# Editing a nanobody against an ArsR family regulator

Our target, an ArsR family transcriptional regulator from Halobacteria: MSDNAVSEEPDVADVVGLLDDEHVRSILVATSAEPLSAKELGEHCDLSVSSIYRRVDELCDCALLAERTRPRRDGHHETVYVSTLDRFELTIRDGELDWTIDRTESDPADELSRMWGQL

Our starting nanobody: QVQLVESGGGLVQAGGSLRLSCAASRRLPNGNVRAWFRQAPGKEREFVAKIYMKYATTTYGDSVKGRFTISRDKGKNTVYLQMDSLKPEDTAVYYCAARELGPDGDDYYYYVYWGQGTQVTVSS

Structure prediction before any mutation:
Amino acid sequence: MSDNAVSEEPDVADVVGLLDDEHVRSILVATSAEPLSAKELGEHCDLSVSSIYRRVDELCDCALLAERTRPRRDGHHETVYVSTLDRFELTIRDGELDWTIDRTESDPADELSRMWGQL
Amino acid sequence: QVQLVESGGGLVQAGGSLRLSCAASRRLPNGNVRAWFRQAPGKEREFVAKIYMKYATTTYGDSVKGRFTISRDKGKNTVYLQMDSLKPEDTAVYYCAARELGPDGDDYYYYVYWGQGTQVTVSS
């Protein structure tokens, strides 16, 4: 296991609590379509940048957003966010609660390796 | 009275490795993110790596990605920085820092708690 890319699985309570927030859901939807900076998310969601940062930090802690670096024309870099949440399932059956988080394939190199491994 | 104490710095040849440690003297009430920064003479502090203490999610600066690894021992309230394939450009004072969730970005001025720093010198 690489400490660089892998986090522990978040508790279901943290994930549900985050998804209950309409603005968190908006951030996840927007960043699933394209990488966006906190400023762009503020514009997209009609929220202050400080309101965005709190939410993205919580989402990153749970590995529901990934951080990327995007170069700017002025030579500096900026952080952009990409949603990794594909599917969240909660199942209640026979007196038990089960849940799963399915994440999108976040690394094109890993995706190509998997495809080649199947050939 | 909460302090972060770095250790493990020193002199190493290019291509070598060092492991830095940062222990907190007490539980940090709002220290949900731990980070390493570094400062070379005449330069501003540069973000190196961070770790979210709850679930161990990590982020790295571009110049160290693939060579440095941040990790934590939650029970000992300690974070580590494993530095491999060291280059002379990595020479700097390395600082451990902590902040709560929700501040704006990873610029050093968002971090509330700081260690005193440990010198890392990489000879050519």

The site is rich in acidic residues. It includes a stretch near the target's N-terminus, with E8 and D14, a helix bearing D57 and D61, and a strand bearing E67. The binder meets it mainly through CDR2 and CDR3.

Every structure and binding effect here is computed, not measured. We number residues sequentially along each chain, and each step edits the current lead, the best design so far.

## 1. Y52L

Let's begin in CDR2, where the binder's Y52 hydrogen-bonds to the target's D57 and packs against D57, C60 and D61. Putting leucine here yields a looser predicted binder. The variant has no reliable placement on the target. Leucine probably offers too little to this acidic patch, having neither a broad ring nor a hydrogen-bond donor on its side chain.

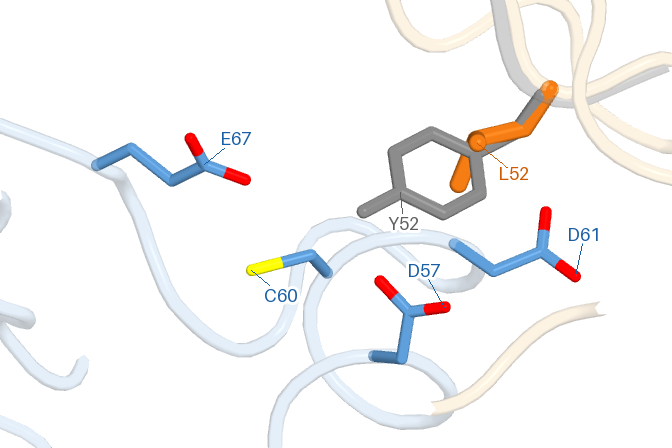
Y52L laid onto the lead's pose near D57, C60, D61 and E67, with the old side chain gray, the new one orange and target residues blue. Each close-up shows one of several predicted models, with close polar atoms joined by dashes; the discussion ignores those that don't recur across predictions.

## 2. Y55K

Also in CDR2, Y55 packs against the target's E9, P10, D61 and C62. It hydrogen-bonds to D14 and the backbone of D11, while its own backbone pairs with that of E8. The model suggests that lysine greatly loosens binding, and no convincing complex emerges. A positive charge might seem welcome among these acids, but a flexible chain likely cannot replace the fitted ring and hydroxyl.

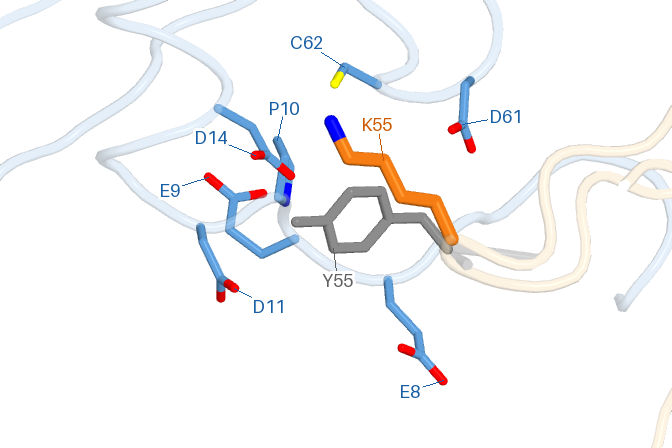
Y55K laid onto the lead's pose, beside target residues E9, P10, D11 and D14.

## 3. Y55D

Now try aspartate in place of that same ring against the target's E9 and P10. The predicted consequence is a large loss, with the pose again uncertain. Aspartate is short and brings negative charge among acids, and both probably hurt.

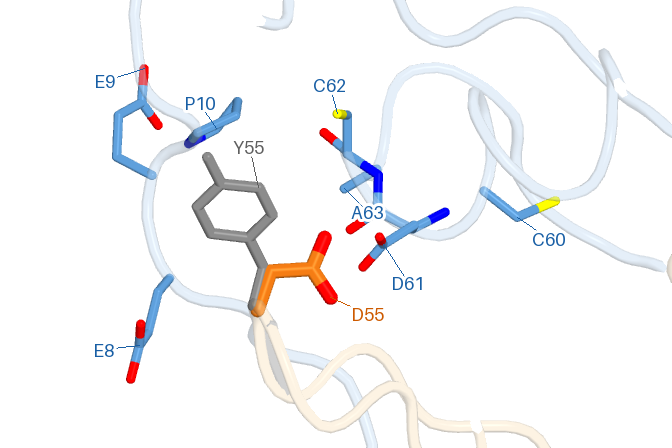
Y55D laid onto the lead's pose, near the target's E9, P10, D61 and C62.

## 4. Y55H/R99L

Here Y55, the partner of the target's D11 and D14, gets a smaller ring. In CDR3, R99 trades its salt bridge with target D57 for a leucine side chain. Together they yield a far looser predicted binder, with no dependable pose. Histidine's shorter reach or the missing charge could each explain it.

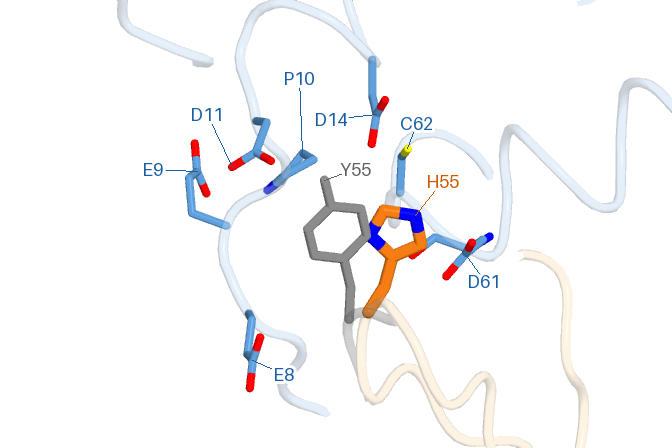
Y55H laid onto the lead's pose, among target residues P10, D11 and D14.

## 5. T57V/D106S

The binder's T57, in CDR2, hydrogen-bonds to the backbones of target C60 and D61 and packs on C60. D106, in CDR3, has no lasting contact. The modeled complex suggests that this pair tightens binding, so it becomes the current lead.

V57 now rests on the target's A63, while S106 stays clear. The binder's L101 picks up packing on target D61 as Y55 loses it. The nonpolar contact may help, as may shedding a negative charge near an acidic target, but we cannot separate the two.

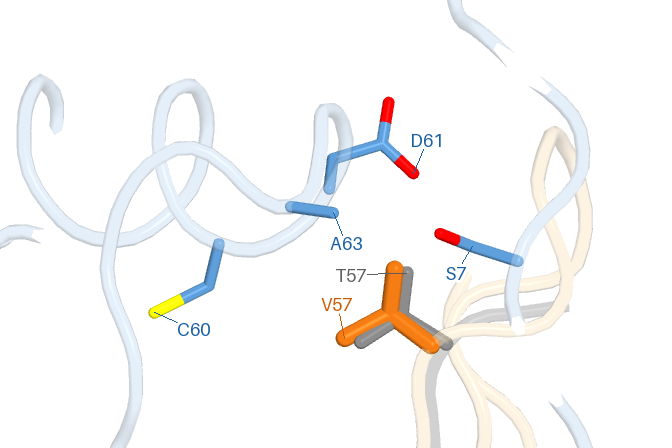
T57V beside the target's C60, D61 and A63.

## 6. Y52H/G102P

Both of these binder residues hydrogen-bond to the target's D57, Y52 through its side chain and G102, in CDR3, through its backbone. For complex formation, the prediction is a steep loss, and the pose is unresolved. Histidine may fall short of D57, while proline lacks a backbone NH and restricts the loop. Either could be responsible.

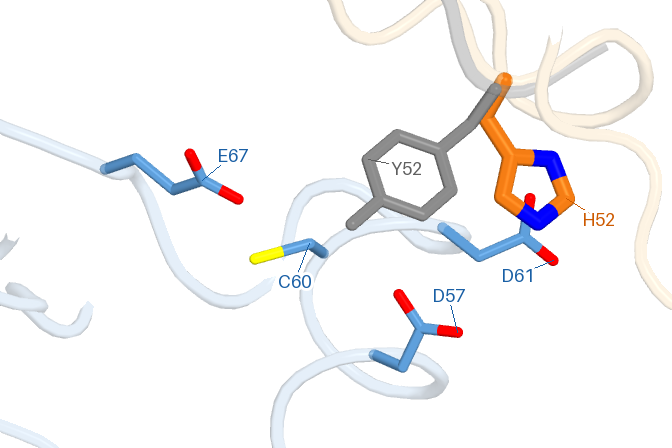
Y52H laid onto the lead's pose, facing target D57, C60, D61 and E67.

## 7. R99I/Y108I

Two CDR3 residues become isoleucine: R99, which pairs with target D57, and Y108, which makes no consistent contact. The result is a much looser predicted binder that cannot be placed with confidence. Losing the salt bridge is the natural suspect, though Y108 could matter to the loop's shape.

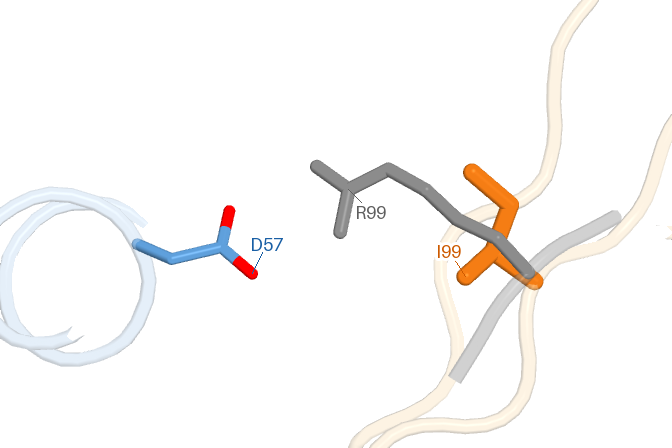
R99I laid onto the lead's pose, next to the target's D57.

## 8. K50R/Y109W

K50, in CDR2, forms a salt bridge with the target's E67, and Y109, in CDR3, has no regular partner. The model suggests that enlarging both loosens binding. Yet R50 keeps the bridge and W109 stays off the target, so the contacts leave this result unexplained.

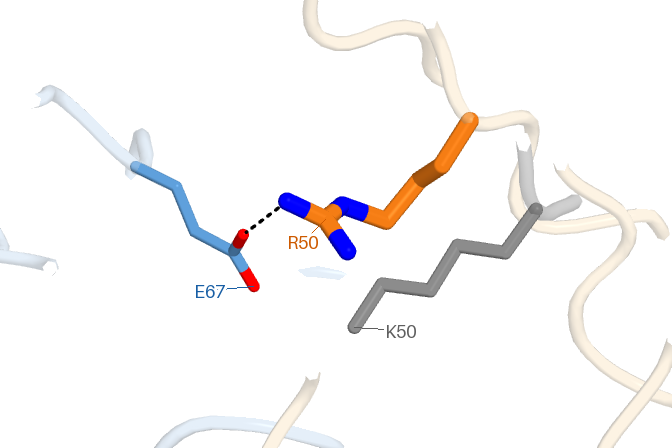
K50R with the target's E67.

## 9. R99K

What if R99, the partner of target D57, changes to another positive residue? The computed consequence is a large loss, with no trustworthy pose. Since this edit comes alone, we learn that charge is not sufficient. Arginine's longer reach and flat, multi-donor guanidinium group probably matter, which would also fit the leucine and isoleucine variants.

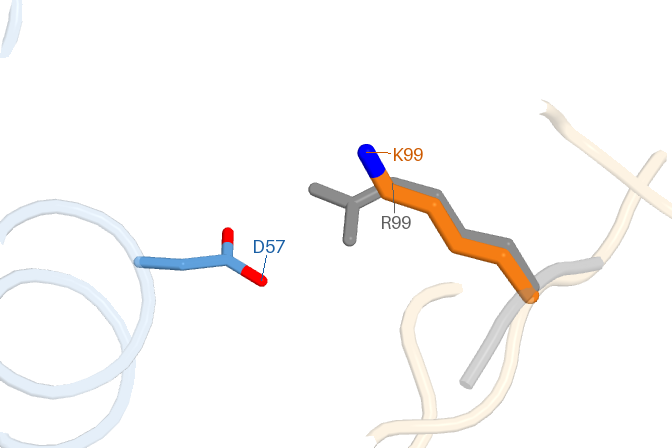
R99K laid onto the lead's pose, near target D57.

## 10. A56G/D104E

A56, in CDR2, only grazes the target's A5 and S7, and D104, in CDR3, holds no stable contact. These edits yield a tighter predicted binder, and we carry both forward. G56 just brushes target S7, and E104 has no steady partner. The contacts don't explain the gain, though altered loop preferences might.

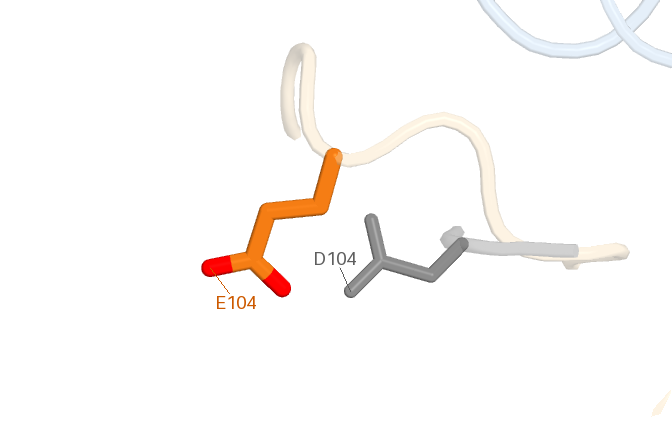
D104E, with the old binder laid onto the new pose and no target residue close enough to draw.

## 11. Y52S/P103G

This step shrinks Y52, which lies against target D57, C60 and D61, and removes a CDR3 proline that skims target R54. Modeling suggests far looser binding and gives no credible pose. Serine keeps a hydroxyl but probably cannot reach D57, and glycine may change the loop. This pair alone cannot assign the blame.

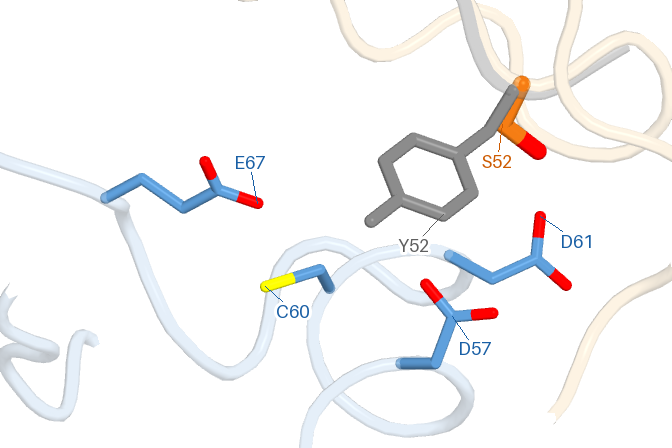
Y52S laid onto the lead's pose, opposite target D57, C60, D61 and E67.

## 12. L101R/G105F

In CDR3, L101 packs against the target's D57 and D61, while G105 has no persistent contact. The predicted effect on the complex is a large loss.

That comes despite new contacts: R101 forms a salt bridge with target D61, and F105 packs on target Y53. However, position 101 stops packing on target D57, and Y55 on target C62. The added bulk may disturb a fit worth more than those gains.

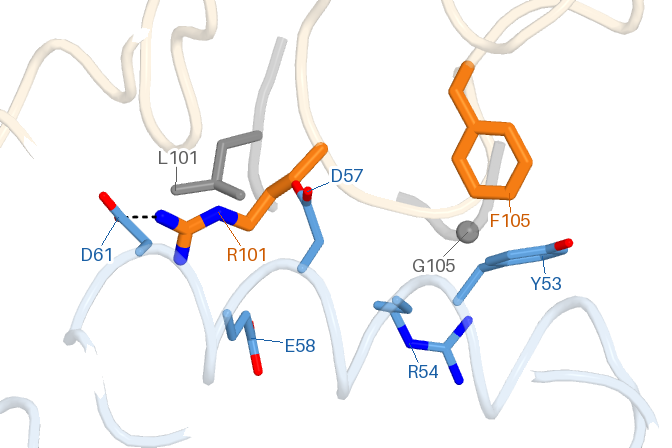
L101R/G105F with the target's Y53, R54, D57, E58 and D61.

## 13. Y52R/P103S

We return to Y52, over target D57, C60 and D61, and P103, at the fringe of target R54. This pair yields a binder predicted to be about equivalent to the current lead, which we keep.

R52 forms salt bridges with target D57 and E67, hydrogen-bonds to D57's backbone, and still packs on C60 and D61. S103 makes only glancing contacts. The pose shifts, with the binder's E104 meeting target S50 and its T59 leaving target E67. Gains and losses may be cancelling.

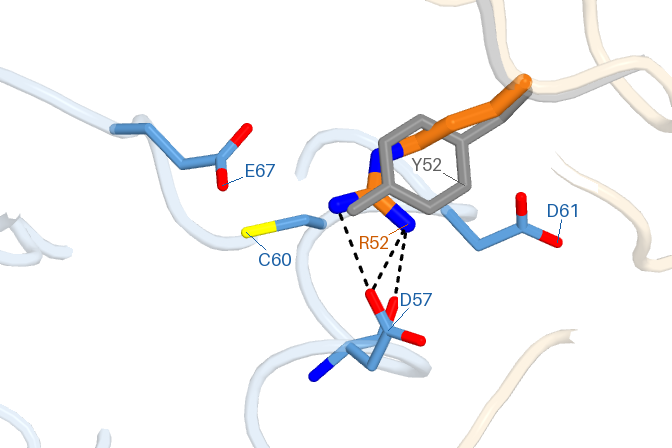
Y52R among target residues D57, C60, D61 and E67.

## 14. P103G

Now P103, with its faint contact to target R54, becomes glycine on its own. The modeled complex suggests tighter binding, making this the current lead.

G103 hydrogen-bonds to target D57 through its backbone, plausibly because glycine supplies the NH and flexibility that proline lacks. The pose shifts: Y52 gains a hydrogen bond to target E67, and E104 gains one to target T79, although it also approaches the like-charged E67. Looking back, Y52S was the likely problem in step 11.

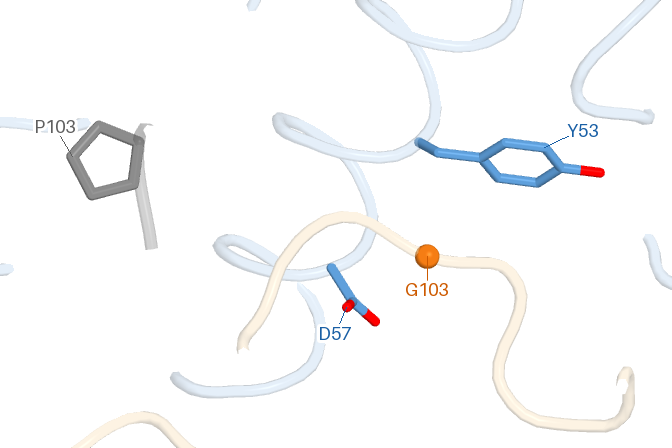
P103G near target Y53 and D57, with the old binder laid onto the new pose.

## 15. Y55F/G103D

Y55 loses the hydroxyl that serves target D11 and D14, and G103, bonded to target D57, gains an acidic side chain. The predicted consequence is a large loss.

F55 keeps much of the packing but none of the hydrogen bonds, and D103 hardly reaches target D57. The binder's E104 also loses target T79, and its Y110 loses target Y53. Both the missing hydroxyl and charge repulsion are plausible causes.

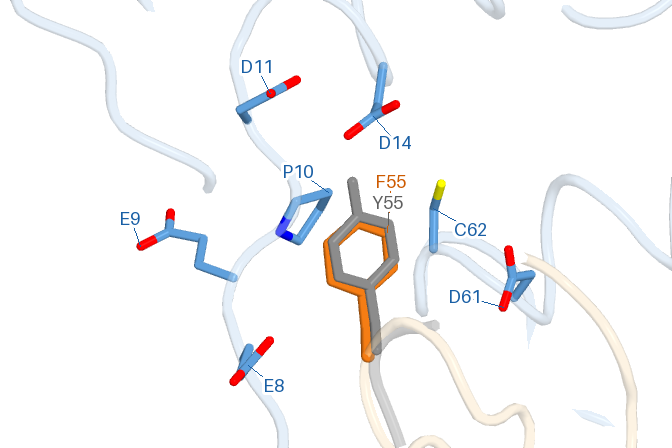
Y55F beside the target's E9, P10, D11 and D14.

## 16. Y52R

In the current lead, Y52 hydrogen-bonds to both D57 and E67 of the target. Arginine alone here yields a looser predicted binder.

R52 makes salt bridges to target D57, D61 and E67 and retains packing on C60 and D61, while Y55 adds a backbone bond to target S7. Those contacts don't account for the decline. Perhaps burying these charges costs more than pairing them returns, and step 13 differed because position 103 and the comparison lead were different.

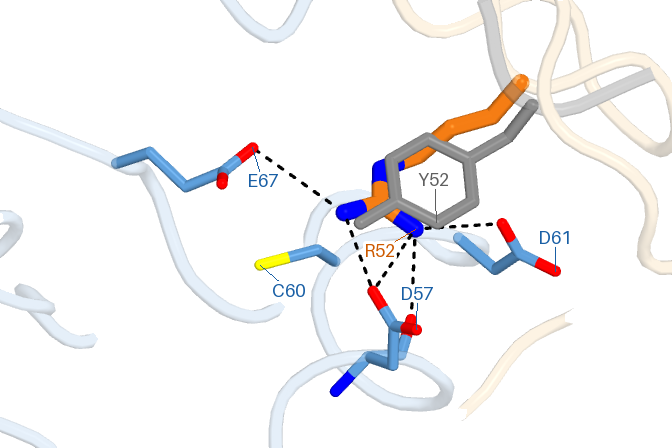
Y52R facing the target's D57, C60, D61 and E67.

## 17. E104M/Y110S

Both CDR3 residues pack on target Y53, and E104 also hydrogen-bonds to target T79 while sitting near E67. The model suggests essentially unchanged binding, so the current lead stays. M104 packs on target S50, and S110 has no lasting contact. Relieved repulsion may offset the lost contacts, or these positions may simply contribute little.

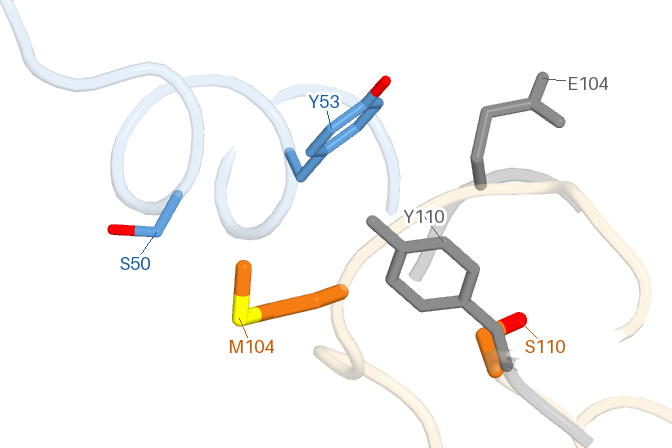
E104M/Y110S near target S50 and Y53, with the old binder laid onto the new pose.

## 18. Y55F/G102S

Here Y55 gives up its hydroxyl near target D11 and D14, and G102, whose backbone binds target D57, becomes serine. The computed consequence for binding is a large loss.

S102 keeps that backbone bond, but F55 makes no hydrogen bonds. The pose shifts, and the binder's E104 and Y110 lose target T79 and Y53, respectively. Both phenylalanine variants point to the hydroxyl, though neither isolates it.

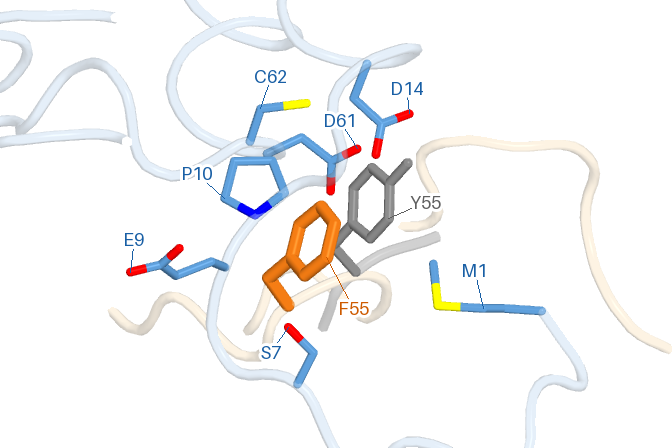
Y55F near target residues E9, P10, D14 and C62.

## What this target wants

The overall best comes from step 14 and carries A56G/T57V/P103G/D104E/D106S. Its interface is modeled with confidence, and it is predicted to bind far better than the start.

Its sequence: QVQLVESGGGLVQAGGSLRLSCAASRRLPNGNVRAWFRQAPGKEREFVAKIYMKYGVTTYGDSVKGRFTISRDKGKNTVYLQMDSLKPEDTAVYYCAARELGGEGSDYYYYVYWGQGTQVTVSS

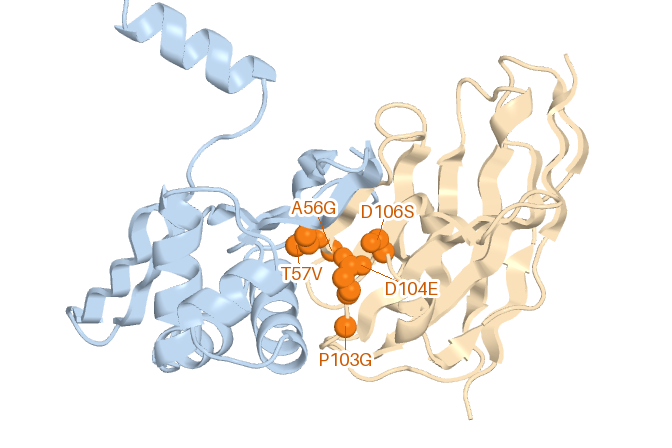
The final complex, with the target pale blue, the binder pale orange and side chains that differ from the start as orange spheres.

The predictions favor two tyrosines in CDR2, each combining packing with hydrogen bonds: Y55 at the target's N-terminal stretch, and Y52 between target D57 and E67. Around target D57, they favor arginine at binder position 99, leucine at 101, and glycines at 102 and 103 with their backbones available for bonding.

The binder's K50, K54 and framework R72 pair with target E67, D14 and E8, respectively, though their individual worth is untested. V57 fits against target A63, and positions 104 and 110 appear more forgiving.

The predictions argue against shrinking either CDR2 tyrosine, removing Y55's hydroxyl, or replacing R99, even with lysine. Be wary of proline or aspartate in the glycine pair. And although this site is acidic, extra salt bridges do not by themselves improve predicted binding: the charge seems to need the right shape as well.